User: A histidine in a surface loop marks the site on my target, a bacterial isochorismatase-like domain-containing protein. I have a 93-residue helical minibinder for it.

Target: MKKALIVIDVQNDYFEGGKYPLHKPQEALHQINRLEAYFKKIQQPIIYVQHINLMKGASFFEVNTSGVELHHDLNIGSKAIIIEKQYPNSFFKTNLLEILKNHAIEALVITGMMTHMCIDSTTRAAKEHGFNNLLIHDATATRDLVSADGKKVLATDVQTAYLWALMNFSQILSTNEFLENE

Starting binder: QNAPLLRRLEELRRRFLRLMRKMLANPSNERFARQYQLLFRHIYRKAIRALAEASDGSRSPEDRRRNRRKARELFDDLEELYRIAQDLDRRSQ

Predicted structure:
Amino acid sequence: MKKALIVIDVQNDYFEGGKYPLHKPQEALHQINRLEAYFKKIQQPIIYVQHINLMKGASFFEVNTSGVELHHDLNIGSKAIIIEKQYPNSFFKTNLLEILKNHAIEALVITGMMTHMCIDSTTRAAKEHGFNNLLIHDATATRDLVSADGKKVLATDVQTAYLWALMNFSQILSTNEFLENE
Amino acid sequence: QNAPLLRRLEELRRRFLRLMRKMLANPSNERFARQYQLLFRHIYRKAIRALAEASDGSRSPEDRRRNRRKARELFDDLEELYRIAQDLDRRSQ
């Protein structure tokens, strides 16, 4: 089965010193680095999705800032594909579907940020397009959320709830489980 | 010796920028040129950082050697990217 690694929104603003830091984003990045090495070894595509907010003064991922840049510890190679997007769904108003079809991709290995937003919307859209999804849960990250009435939902609970729901649209694996089955 | 690799990196960057300007003269190349610029910038910054760490006297000799090897590998990646872009430019002529 021909696979592509999809690295969604691993950008500086989600990390320490950024405008929208996540819960333990470095742990997800470490797993992504392992997957990058594997996909380079098997010479299968790696696609990086970069979210860009075109509004001047955006709260994060503002165009032309260091915050919007793909994280400096990603091991982006000379053959990498970069897709820019403005919406949570990586397929919406992008050429992602065309790129996947041109490479005859059958399965998406999904990683990145945030679990409850861009990962969720992209995983569901990929299922609709007919792809086999492999969501690598320890290569994703999210953050604490706060309801309109001030109630806090811990990042670990957000992660658990969204991964539970996404089982209906994807296989859910750890990095180790994925690499062991390969 | 880090100075020769730094000079080669800087020369490659200048050649790459000239190639990008040439490619952008053809509107059909705009998307590819933009992609190559993003890739080049990312890899180049990592190469410069690795060279800085290879020259950092506070690091062990082993760490400095590791960073020199990393910088060489990143330079090779940039050369490959340049060749990929050059081949596309030639095919679009």

How do they meet?

Advisor: All structures and binding effects here come from prediction, not laboratory measurement. The binder's second helix lies along the target's E69 to A80 loop, which includes that histidine, H72, and reaches strand residues I82 and E84. Its third helix touches the target's S78.

User: True or false: Q35N with H42F would boost predicted affinity.

Advisor: True, predicted affinity rises greatly, making this the best design so far. Both changes lie in the second helix. Q35 hydrogen-bonds to the target's I82 backbone, while the shorter N35 bonds to the backbones of both A80 and I82. H42 rests against the target's H72 and I76 and bonds to the L74 backbone. F42 gives up that bond but nestles among L70, H71, H72, L74 and I76, which plausibly suit a nonpolar ring. The binder's R31 also gains a salt bridge to the target's E98, and its L38 and L81 reach E84 and S78, respectively. Neither change can be credited separately.

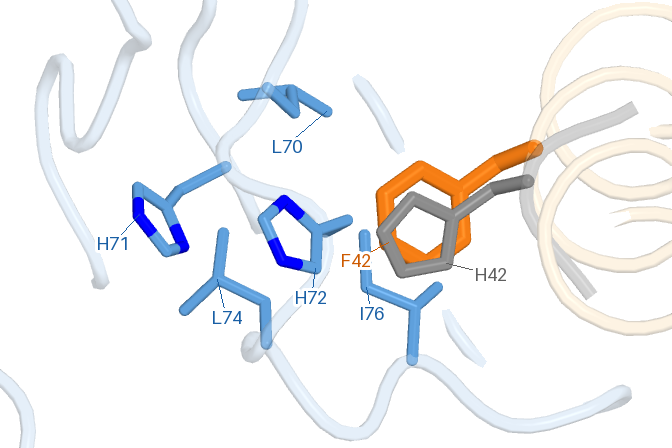
H42F beside target L70, H71, H72, L74 and I76, with the old side chain gray, the new one orange and target residues blue. Each close-up shows one of several predicted models, with close polar atoms joined by dashes; the text counts only contacts that most of the models share.

User: Is binding enhanced by Q1G?

Advisor: No, predicted binding is essentially unaltered, so Q1 stays. Neither residue at this tip of the binder keeps contact with the target.

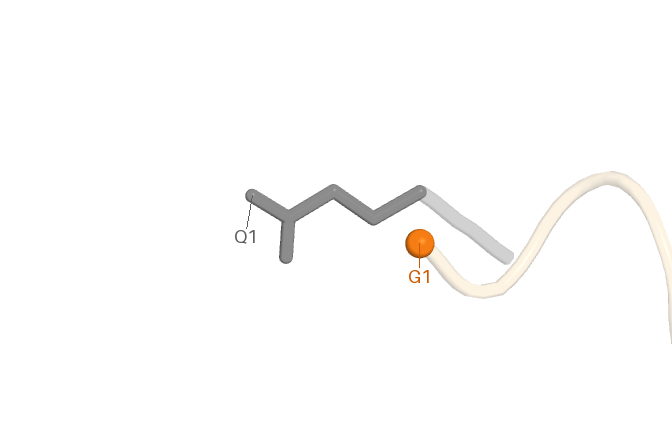
Q1G, with no target residue close enough to draw.

User: Comment on whether R31K with I84V favours or disfavours binding.

Advisor: The pair strongly disfavours predicted binding and is dropped. In the second helix, K31 only grazes the target's N95, whereas R31 pairs with E98. In the third, the smaller V84 loses I84's contact with the target's K79. The binder's N35 also loses its bond to A80, and its E80 leaves S78. Either change could be responsible.

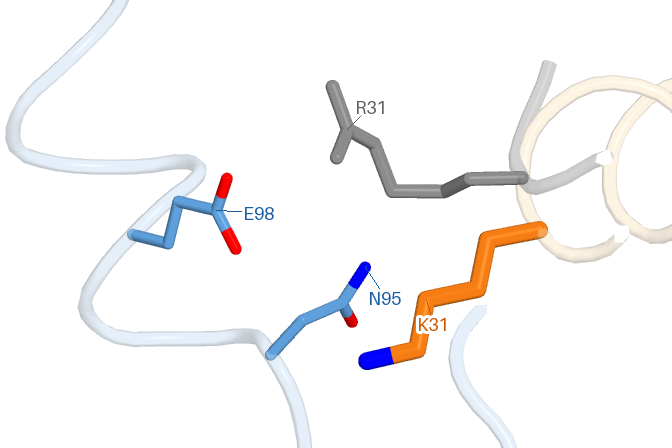
R31K with target N95 and E98.

User: Say whether K46E with D77N hurts or helps.

Advisor: It hurts badly in the prediction and is discarded. K46, in the second helix, hydrogen-bonds to the target's N75 and the backbones of H72 and L74, while the binder's D77, in the third, just brushes S78. The variant cannot be placed reliably. Glutamate cannot donate hydrogen bonds as lysine does, a likely cause, though this step does not isolate it.

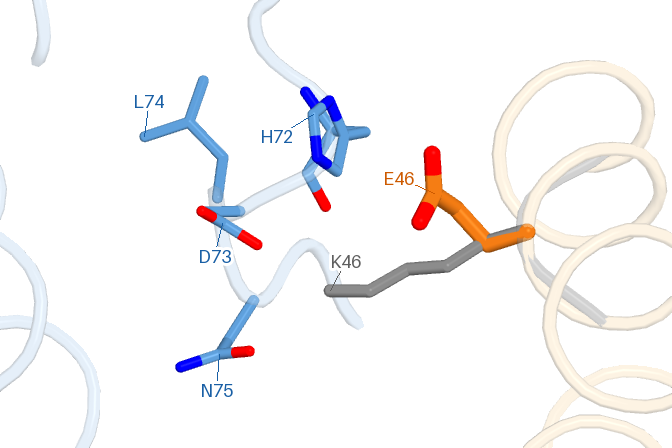
K46E laid onto the earlier design's pose, with target H72, D73, L74 and N75.

User: True or false: L39V would raise affinity.

Advisor: True, predicted affinity goes up, and this becomes the best design so far. Both side chains sit in the second helix against the target's A80 and I82. The smaller valine may fit more comfortably, but the contacts do not explain the gain.

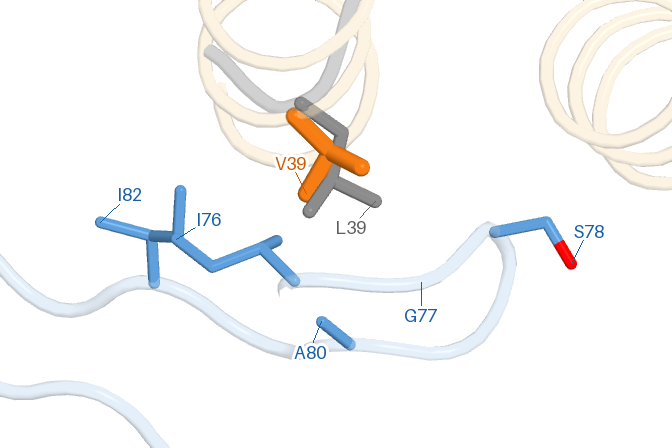
L39V with target I76, G77, S78, A80 and I82.

User: Is binding enhanced by D77L with L81Y?

Advisor: No, predicted binding is greatly diminished, and neither is kept. In the binder's third helix, D77 skims the target's S78 and L81 rests on it. The variant has no dependable placement. Losing a charge or adding bulk beside this loop could be the trouble.

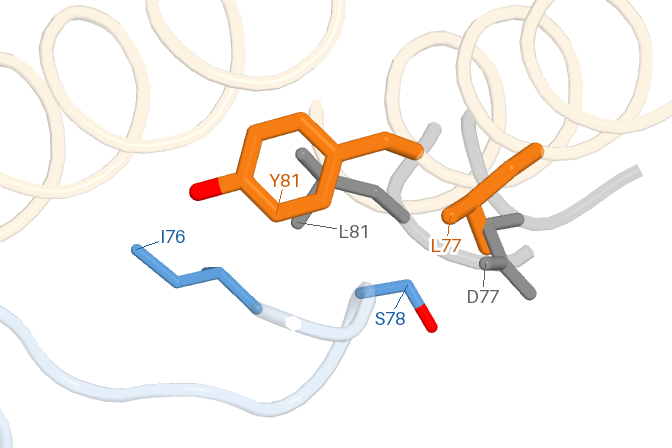
D77L and L81Y with target I76 and S78.

User: Does I43V favour or disfavour binding?

Advisor: It disfavours predicted binding, so I43 stays. This second-helix isoleucine lies against the target's G77, whereas valine only grazes I76. Glycine has no side chain to offer, so the binder probably needs the extra carbon to close the gap.

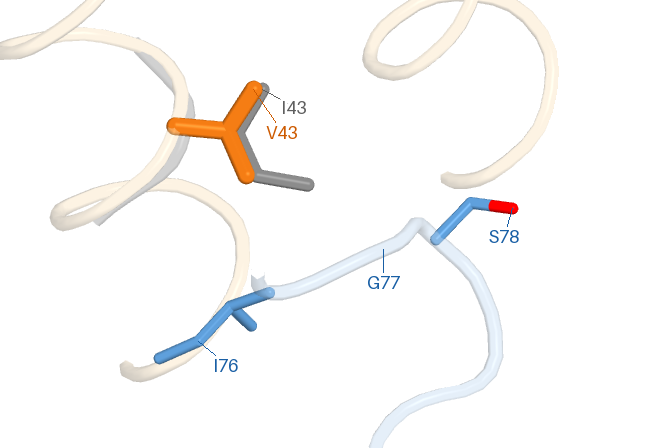
I43V with target I76, G77 and S78.

User: Say whether L38R hurts or helps.

Advisor: It helps in the prediction, giving a new best design so far. L38, in the second helix, leans on the target's I82 and E84. Arginine keeps both contacts and adds a hydrogen bond to the I82 backbone and a salt bridge with E84. Its long stem and charged tip seem well matched to a nonpolar patch beside an acid. The binder's I43 also gains contact with I76.

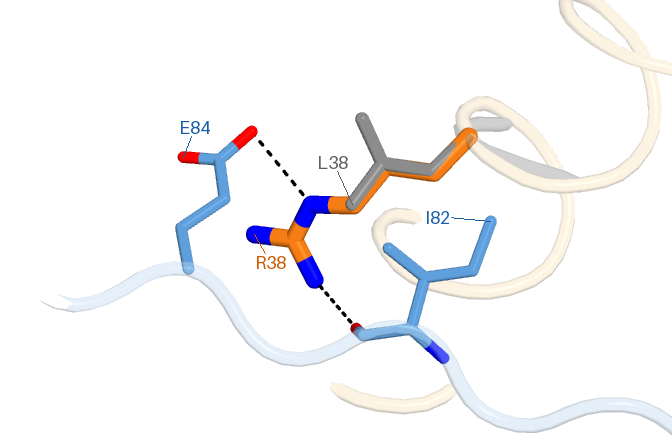
L38R with target I82 and E84.

User: True or false: N35W would boost affinity.

Advisor: False; predicted affinity falls sharply, and N35 stays. Its small amide bonds to the target's A80 and I82 backbones, while the tryptophan variant finds no convincing position. The large ring probably crowds the strand and cannot replace both bonds.

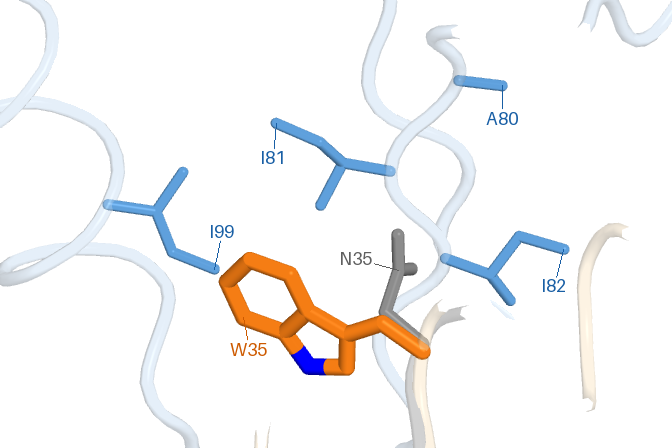
N35W with target A80, I81, I82 and I99.

User: Is binding enhanced by Q1G with E79Q?

Advisor: No, predicted binding is diminished, and the pair is set aside. Neither the binder's tip nor position 79 in its third helix holds a target contact, before or after. The binder's V39 gains S78 while its I43 loses I76. Since Q1G alone was neutral earlier, E79Q is the likelier cause, perhaps acting indirectly.

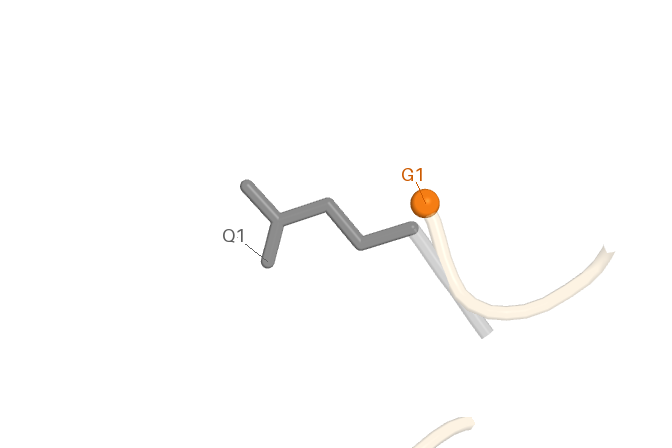
Q1G, with no target residue near enough to show.

User: Comment on whether R41E with I84E favours or disfavours binding.

Advisor: It disfavours predicted binding and is not carried forward. Reversing the charge at 41, in the second helix, removes a salt bridge to the target's E69. The binder's I84 only brushes S78 and K79, whereas its replacement E84 forms a salt bridge with K79, as the binder's E80 now does too. Its V39 also reaches S78. These gains apparently do not offset the loss, though the changes are not separated.

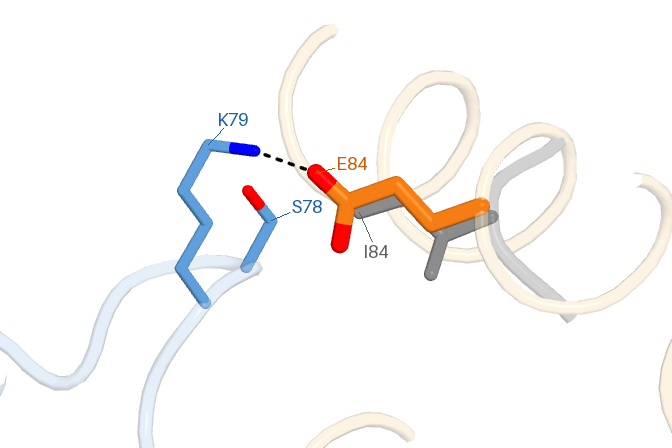
I84E with target S78 and K79.

User: Does F32K with N67Q hurt or help?

Advisor: Neither, by the prediction, so the best design so far stands. These positions, in the second and third helices, have no lasting target contact in either form.

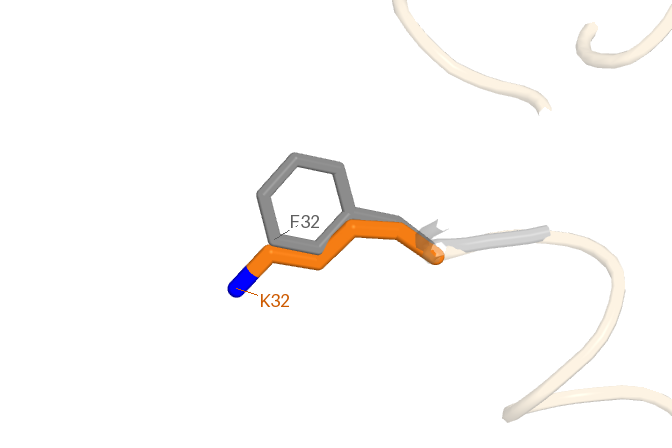
F32K, with no target residue within drawing range.

User: True or false: F16V would raise affinity.

Advisor: False; predicted affinity drops steeply, so F16 stays. Neither residue at this first-helix position holds a target contact, and the binder's V39 even gains one with S78. Contacts do not explain the drop; the phenylalanine may support the binder's own fold.

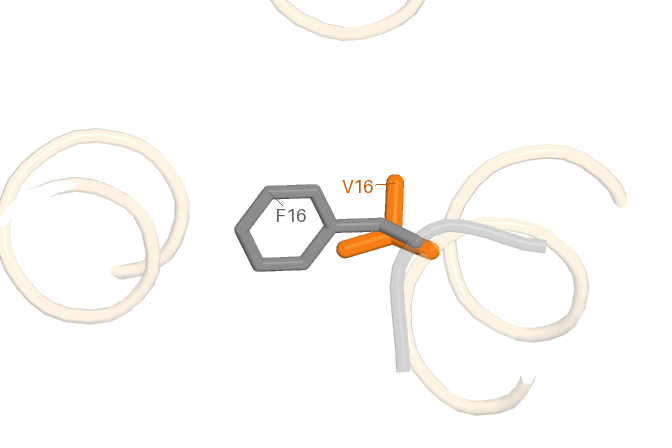
F16V, with no target residue close enough to draw.

User: Is binding enhanced by Y36P with R59L?

Advisor: No, predicted binding is essentially unaltered, and neither is adopted. Position 36, in the second helix, and 59, in a loop, make no stable target contact before or after. The binder's R31 loses its bridge to E98 while its I84 settles on S78, so that bridge may be dispensable. Proline often disrupts helices, but no net cost shows here.

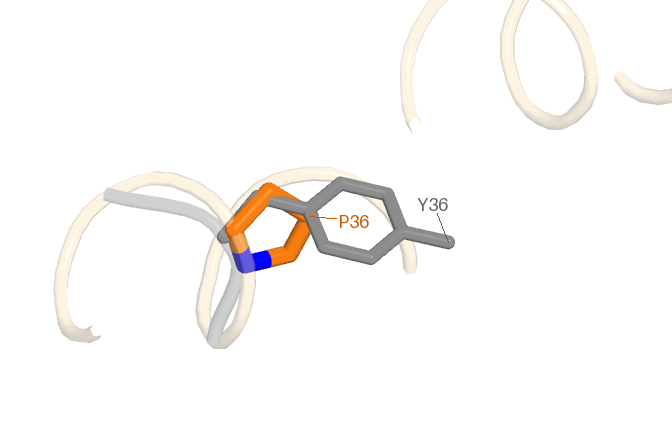
Y36P, with no target residue near enough to show.

User: Does L81Y favour or disfavour binding?

Advisor: It strongly disfavours predicted binding, so L81 stays. Tyrosine still rests on the target's S78, but the binder's V39 loses A80, and its I43 loses I76 and G77. The larger ring may lever the second helix away from the loop. This change could also suffice to explain the earlier result with D77L.

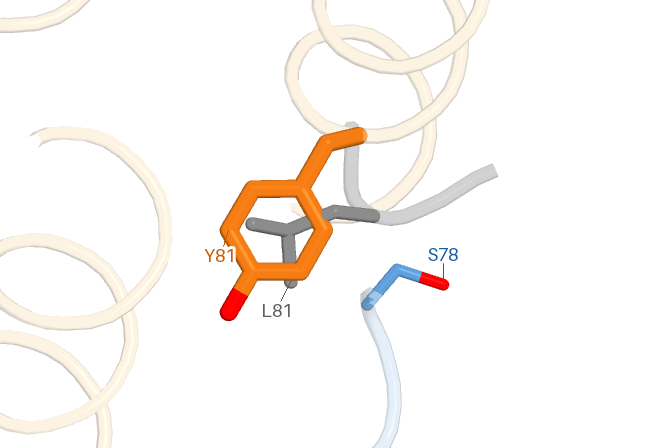
L81Y with target S78.

User: Which design comes out best overall?

Advisor: The one carrying Q35N, L38R, L39V and H42F. It is predicted to bind far better than the start, with a confidently modelled interface.

Final binder: QNAPLLRRLEELRRRFLRLMRKMLANPSNERFARNYQRVFRFIYRKAIRALAEASDGSRSPEDRRRNRRKARELFDDLEELYRIAQDLDRRSQ

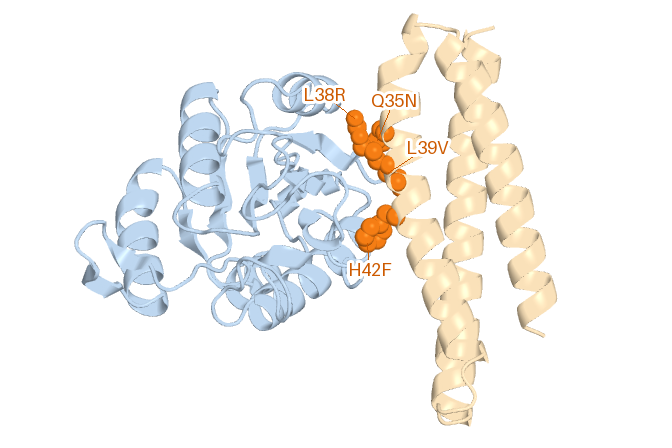
The final complex, with the target pale blue, the binder pale orange and side chains that differ from the start as orange spheres.

User: What does this target want from a binder?

Advisor: The predictions favour one helix laid along the target's loop and strand. At the strand, they favour a small amide at binder position 35 for the A80 and I82 backbones, arginine at 38 for I82 and E84, and compact valine at 39. At the loop, they favour phenylalanine at 42 among L70 to I76, isoleucine at 43 against I76 and G77, and a hydrogen-bond donor such as lysine at 46, although 42 and 46 were only changed in pairs.

Around these, the binder's R31 and R41 pair with the target's E98 and E69, its R49 engages H72, and its E80 and L81 rest on S78.

The predictions argue against bulky aromatics at 35 and 81, shortening I43 and, less certainly, acids at 41 and 46. They also favour keeping F16, and probably E79, even though neither holds a contact with the target.